The target is the CRISPR-associated protein Csx16 from Gammaproteobacteria.

Target sequence: MSKTLFVSRHPATIEWAKMKGLAIDAWVEHLDESVLLNHGDHIIGTLPINIVEALNSKGVMYSHFSLDLKKELRGKELTMEELLSCQPRLDGYTVTRMV

Starting antibody Fv, numbered sequentially along each chain: VH: QVQLVQSGAEVKQPGSSVKVSCKTSGDSFNINSINWVRQAPGQGLEWMGGIFHLFDTTKYAQRFQGRLLITADESATSVYMELSSLRSDDTAVYYCARYASSVIKDYGGDYWGQGTLVTVSS VL: DIQMTQSPSSLSASVGDRVTITCRASQGISNYLAWYQQKPGKVPKLLIYAASSLQSGVPSRFSGSGSGTDFTLTISSLQPEDVATYYCQKRTGAPFTFGQGTKVDIK

Computed backbone of the complex, before any changes:
Amino acid sequence: MSKTLFVSRHPATIEWAKMKGLAIDAWVEHLDESVLLNHGDHIIGTLPINIVEALNSKGVMYSHFSLDLKKELRGKELTMEELLSCQPRLDGYTVTRMV
Amino acid sequence: QVQLVQSGAEVKQPGSSVKVSCKTSGDSFNINSINWVRQAPGQGLEWMGGIFHLFDTTKYAQRFQGRLLITADESATSVYMELSSLRSDDTAVYYCARYASSVIKDYGGDYWGQGTLVTVSS
Amino acid sequence: DIQMTQSPSSLSASVGDRVTITCRASQGISNYLAWYQQKPGKVPKLLIYAASSLQSGVPSRFSGSGSGTDFTLTISSLQPEDVATYYCQKRTGAPFTFGQGTKVDIK
């Protein structure tokens, strides 16, 4: 059965994801070599585009956690209230490198 | 299911190099990491290095930097280790391994090659 | 690099004894710790992953505990087939360092 990893180091994001009741098999702060993935697995996070492309090219799905971040909140570790004010959402993406 | 099959035993002279292959079947070859571990006679297990396909990186234990090269050939579904400037204390059994997930419970399984004996003699 | 230190280096016990092996990491590794069993001439066999989770097919007399820096492998009732060398391994990412091993024998 495919597995879902949530990748984030931000407490409010993790709390939000738990509040939404997402079915998460593991929570990690980073993707690194300790992670085993298979075709059809799903990563949720805020990964760089090149990593998303690498995942997608190997059959791993990706959902991006997005915020409409206000300028005054930029660079700040958000509270849950602040995060909720920024329209938190998940959207699926497929990234392909142009050749 | 997942199977790692290594090349056969080798006898080498000091100062030469050895290249050991590890062929993977039944796995998502180009996603998951392959690690190299050796064991000298009567000694413990020693992690040497690994290739981490998702990140397009190789990493080596400090004591092998400069002597160990790990490469992959996707068309052959194989990973190789090459150890250069061999010494008598490089005599060991060399294993390749694909580790189970460290983060997802009950996921992946641990798989080891059968081992390759490399003997370095004068 | 994080060092992994096992204790004891070797032990002898009687069939039926409780056997305890410890592993200490030089820095915290959370629960990212595996235990292996290796018999002479055989490849290493995974016993415990994530510090305390029993690998499928491993007898229930094996258990693991600990978190952070201090970890324990316990064999609740030693059996003749448990004669082997046991290794801990750090799994927090590369380097995937092993402990030096603990040789277990029957008296």

Every structure and outcome described here is a computed prediction, not a laboratory measurement.

The first round, heavy-chain N30S + Y107T, scores far below the starting design. Heavy-chain Asn30 originally rests on target Lys58, while Tyr107 lies against target Lys3, Leu36 and Asp41 and hydrogen-bonds to Asn38 and Asp41. The variant has no reliable pose. Threonine is probably too short to stand in for that tyrosine, although neither replacement is tested alone.

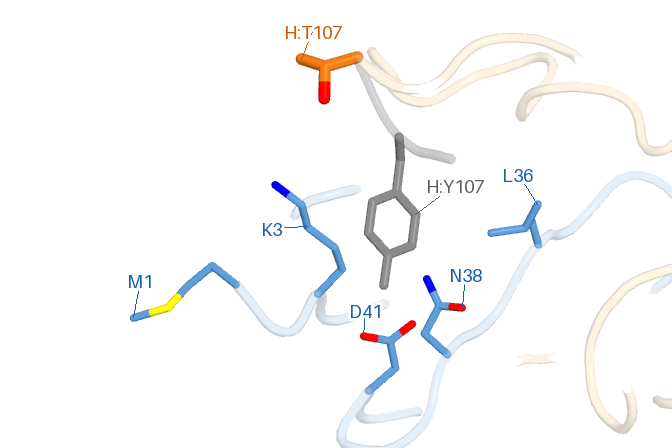
Heavy-chain Y107T, overlaid on the earlier pose, with the old side chain gray, the new one orange and target residues, including Lys3, Asn38 and Asp41, blue. Here and below, any dashes link polar atoms that lie close in one sampled model; some don't hold up in repeat predictions, and the text doesn't count them.

Heavy-chain Y99A + S102A is disfavored by the calculation. Position 99 only grazes target Leu36 either way, and heavy-chain Ala102 keeps the serine's packing and backbone hydrogen bond with target Ser34. Elsewhere, packing is gained on target Leu36 and Ser34 and lost on Lys58, so the contacts offer no clear explanation.

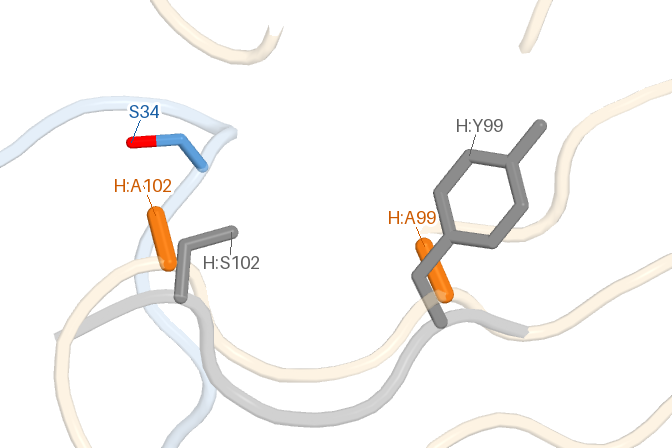
Heavy-chain Y99A + S102A with target Ser34.

In round three, heavy-chain D27T + I31L + A100Y + I104E is predicted to be very damaging. Beforehand, heavy-chain Ile31 sits against target Leu37, Asn38 and Lys58, and Ile104 against target Lys3 and Leu5; the other two positions are marginal. No convincing complex emerges. Placing a carboxylate beside target Leu5 is one plausible cost.

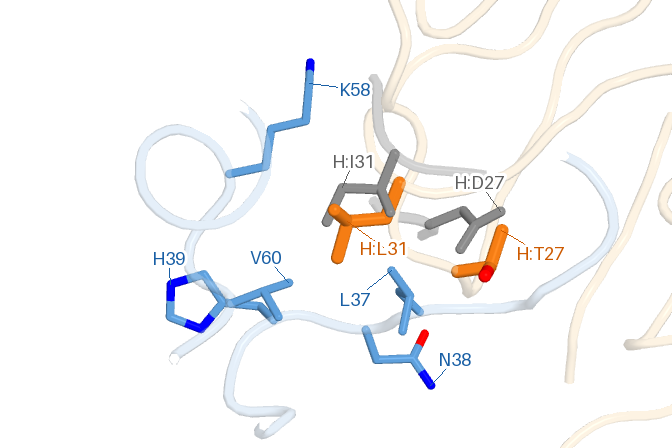
Heavy-chain D27T + I31L with target Leu37, Asn38 and Lys58.

The calculation strongly disfavors heavy-chain F52S + S101W + V103R + I104Y. In the starting design, heavy-chain Phe52 covers target Glu33, while Val103 and Ile104 share a largely nonpolar target patch that includes Leu5, Ala26, Val28 and Val35. The variant cannot be placed confidently, perhaps because that patch accommodates arginine and extra aromatic bulk poorly.

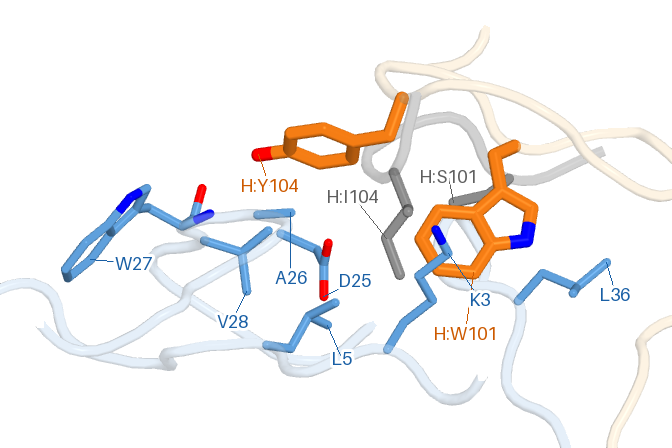
Heavy-chain S101W + I104Y, overlaid on the earlier pose, with target Lys3, Leu5, Ala26 and Leu36.

Heavy-chain R98G + A100P scores far below the start. Arg98 of the heavy chain leans on target Leu36, which Ala100 only brushes. The new pose is uncertain, but flexible glycine and restrictive proline could both reshape CDR-H3.

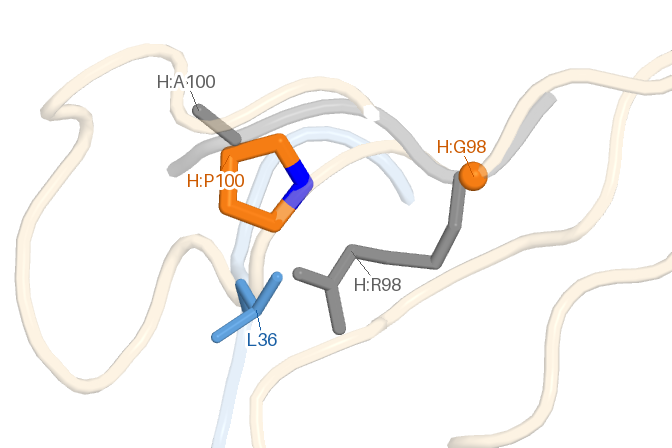
Heavy-chain R98G + A100P, overlaid on the earlier pose, with target Leu36.

Round six, heavy-chain L54I + S101A + S102L + I104V, is heavily disfavored. On the binder, Ile54 trades target Ala54 for Lys58, Val104 adds target Ala26, and Ala101 stays peripheral. Heavy-chain Leu102 loses the backbone hydrogen bond to target Ser34. Since alanine preserved that bond, leucine's bulk may be displacing the loop, though its altered neighbors could contribute.

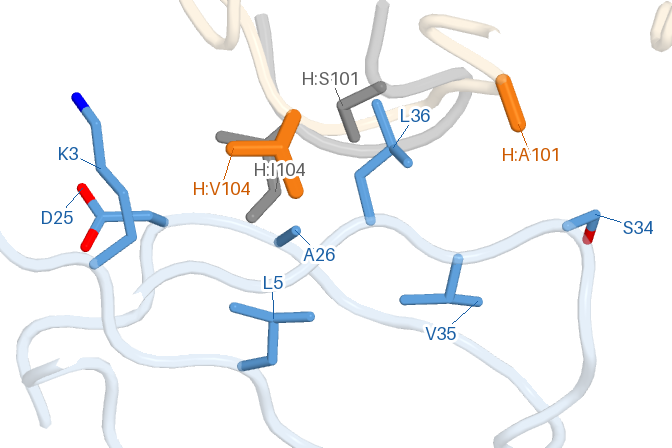
Heavy-chain S101A + I104V with target Lys3, Leu5, Ala26, Ser34 and Leu36.

Heavy-chain L54I + T57K + T58V with light-chain A94L scores above the start and becomes the current lead. Heavy-chain position 54 moves from target Ala54 and Leu55 to Leu37, Leu55 and Lys58, still a suitable setting for an aliphatic residue. Heavy-chain positions 57 and 58 make no lasting contact. Light-chain Leu94 stays on target Glu33, which loses its salt bridge to heavy-chain Lys59. Closer nonpolar packing may compensate, but no single replacement can take the credit.

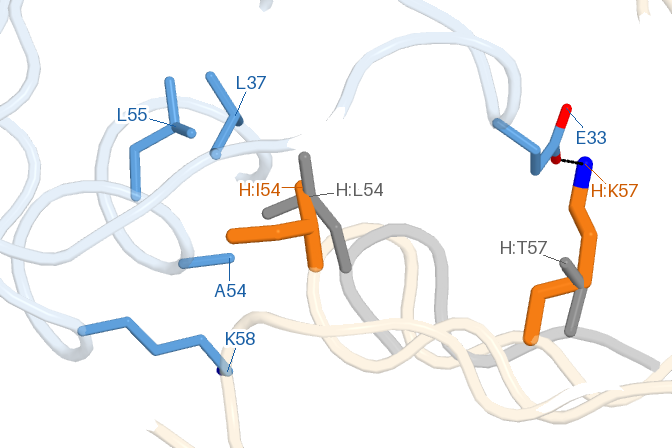
Heavy-chain L54I + T57K with target Glu33, Leu37, Ala54, Leu55 and Lys58.

Next, heavy-chain H53W + G108I with light-chain Y32H + F96Y is predicted to be severely damaging. In the current lead, light-chain Tyr32 and Phe96 meet target Ser34 and Glu33 respectively, while the two heavy-chain positions scarcely reach the target. Larger side chains may crowd the interface, but without a dependable pose that remains conjecture.

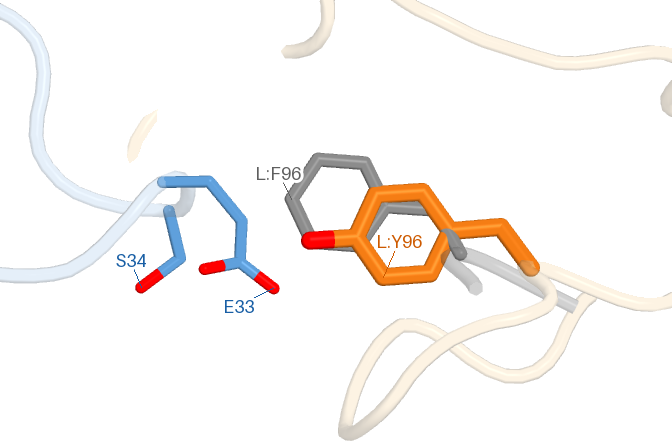
Light-chain F96Y with target Glu33 and Ser34.

Round nine, heavy-chain N30R + I31L, scores far below the current lead. Heavy-chain Arg30 reaches target Lys58, where the asparagine had no stable contact, and Leu31 adds target Val60 to the isoleucine's partners. Added contact alone is evidently insufficient; bringing two positive charges together may be the cost.

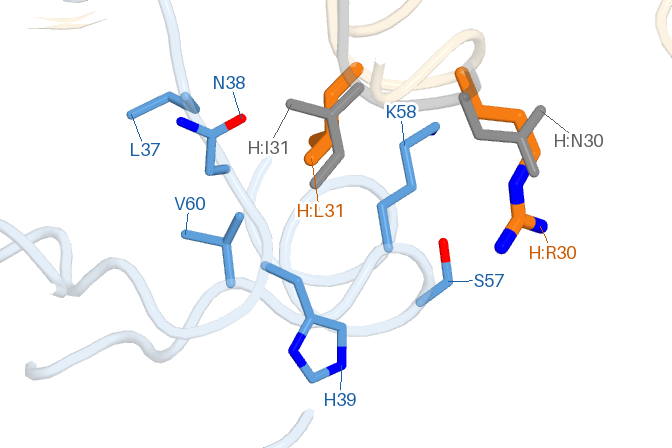
Heavy-chain N30R + I31L with target Leu37, Asn38, Lys58 and Val60.

Heavy-chain I31R + F52R + R98F with light-chain R91H is strongly disfavored by the calculation. The original heavy-chain residues cover much of the target loop from Glu33 to Asn38, whereas light-chain Arg91 just skims target Ser34. No trustworthy pose results, possibly because two hydrophobic packing residues become charged.

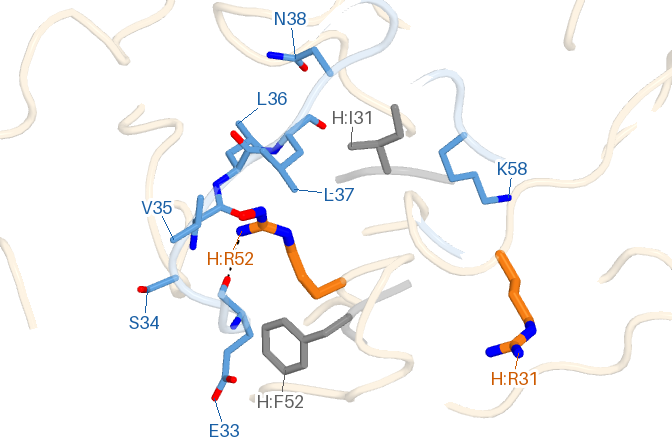
Heavy-chain I31R + F52R with target Glu33 through Asn38 and Lys58.

Pairing heavy-chain N30W with light-chain Y32L is predicted to be highly damaging. The tryptophan gains only a glancing contact with target Lys58, and the leucine largely gives up the tyrosine's packing on target Ser34. The binder seems to surrender a useful contact for little return.

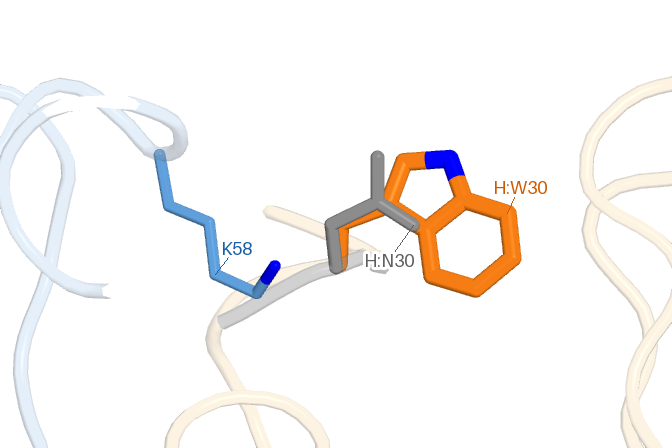
Heavy-chain N30W with target Lys58.

In round twelve, heavy-chain I54W with light-chain T92W scores far below the current lead. Heavy-chain Ile54 fits among target Leu37, Leu55 and Lys58, and light-chain Thr92 hydrogen-bonds to target Asp32. The variant's placement is unresolved; an indole could be too large at either site.

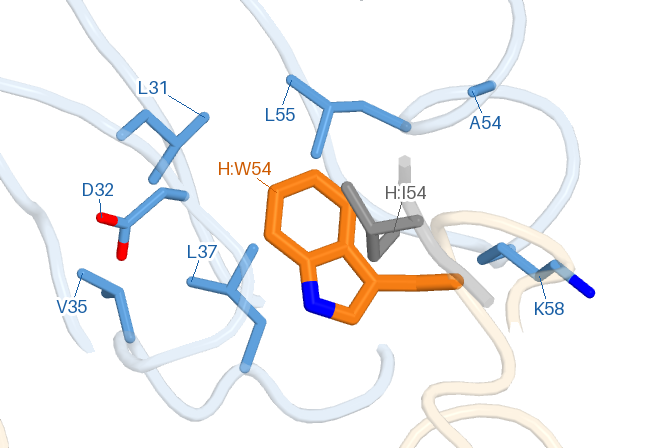
Heavy-chain I54W with target Leu37, Ala54, Leu55 and Lys58.

Heavy-chain F55L + G108T is sharply disfavored. Heavy-chain Leu55 keeps target Asp32 and Glu33 but loses the phenylalanine's contact with target Leu31, and Thr108 loses a faint touch on target Leu36. A new salt bridge from heavy-chain Asp106 to target Lys3 does not rescue the design, which suggests that the ring's reach may matter.

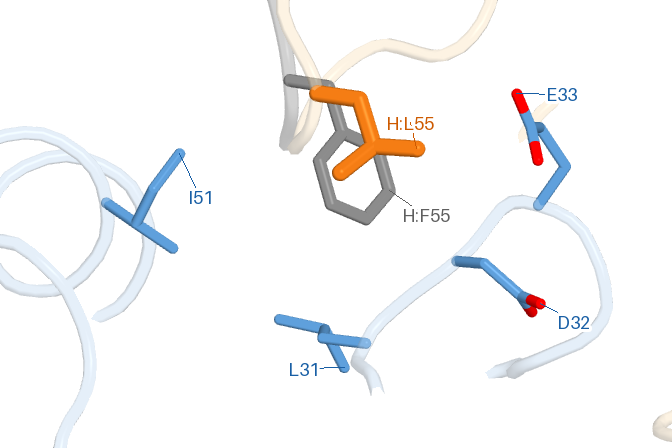
Heavy-chain F55L with target Leu31, Asp32, Glu33 and Ile51.

Heavy-chain I31L + S33G is predicted to be advantageous and becomes the current lead. Heavy-chain Leu31 again adds target Val60 while keeping Leu37, Asn38 and Lys58; position 33 has no steady contact before or after. Heavy-chain Ile54 exchanges target Leu37 for Ala54, and heavy-chain Glu74, in the framework, forms a salt bridge with target Lys58. Round nine carried the same leucine on the same background, so the difference lies in omitting Arg30, adding Gly33, or both.

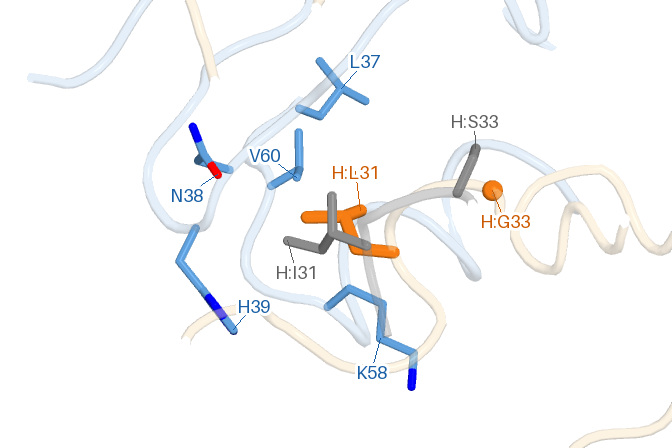
Heavy-chain I31L + S33G with target Leu37, Asn38, Lys58 and Val60.

Round fifteen, heavy-chain S28T + F52K, scores far below the current lead. Heavy-chain Thr28 loses slight contacts with target His39 and Lys58. Heavy-chain Lys52 hydrogen-bonds to the backbone of target Asp32 and Val35 instead of resting on Glu33, and heavy-chain Phe55 leaves target Asp32 and Glu33 for Ile51. The new bonds may be a poor exchange for aromatic cover of this loop.

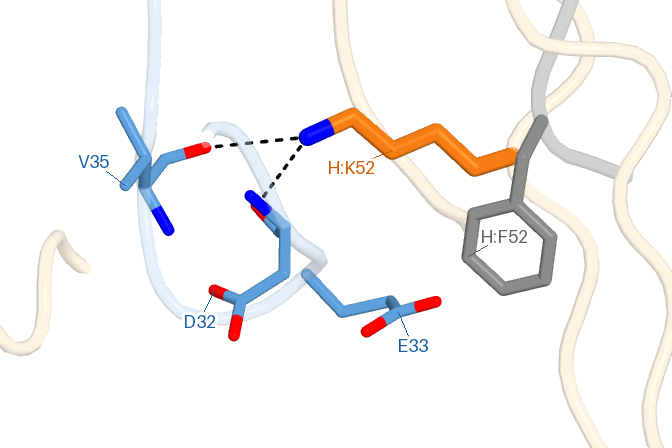
Heavy-chain F52K with target Asp32, Glu33 and Val35.

Heavy-chain L31V + F52I + R98Y with light-chain Y32R is strongly disfavored by the calculation. Each replaced residue lies against the target loop between Glu33 and Asn38. Disturbing them together plausibly spoils the fit, but there is no credible pose from which to apportion the effect.

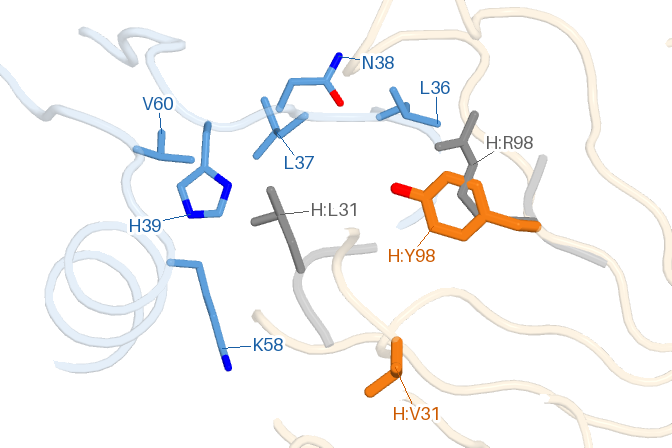
Heavy-chain L31V + R98Y, overlaid on the earlier pose, with target Leu36, Leu37, Asn38, Lys58 and Val60.

The best design overall comes from round fourteen and carries heavy-chain I31L + S33G + L54I + T57K + T58V with light-chain A94L. It scores far above the start, and its interface is modelled confidently, with heavy-chain Lys57 now forming a salt bridge to target Glu33.

Final sequence: VH: QVQLVQSGAEVKQPGSSVKVSCKTSGDSFNLNGINWVRQAPGQGLEWMGGIFHIFDKVKYAQRFQGRLLITADESATSVYMELSSLRSDDTAVYYCARYASSVIKDYGGDYWGQGTLVTVSS VL: DIQMTQSPSSLSASVGDRVTITCRASQGISNYLAWYQQKPGKVPKLLIYAASSLQSGVPSRFSGSGSGTDFTLTISSLQPEDVATYYCQKRTGLPFTFGQGTKVDIK

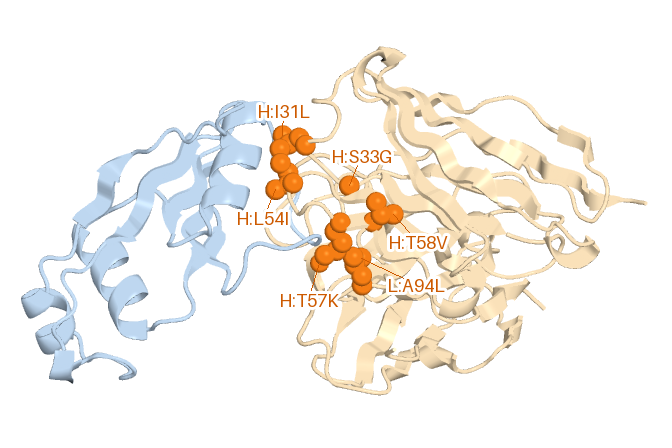
The whole final complex, with the target pale blue, the binder pale orange and side chains that differ from the start as orange spheres.

Against Csx16, the predictions favor a binder that closely covers the target loop from Leu31 to Asn38. On the heavy chain, that means medium aliphatic residues at 31 and 54, which reach the adjoining target helix, and phenylalanines at 52 and 55 around target Glu33. Heavy-chain Asn32 and a small residue at 102 bond to the loop's backbone, and Arg98 rests on target Leu36. Nonpolar heavy-chain Val103 and Ile104 meet the target's strands, while Tyr107 hydrogen-bonds to target Asn38 and Asp41. Light-chain Tyr32, Leu94 and Phe96 complete the cover of target Glu33 and Ser34, and heavy-chain Lys57 and Glu74 supply complementary charges.

Because replacements always come in groups, these preferences are inferences. The predictions favor avoiding charge at the hydrophobic contacts, arginine beside target Lys58, added tryptophans around the interface, and the loss of aromatic rings already seated on the target.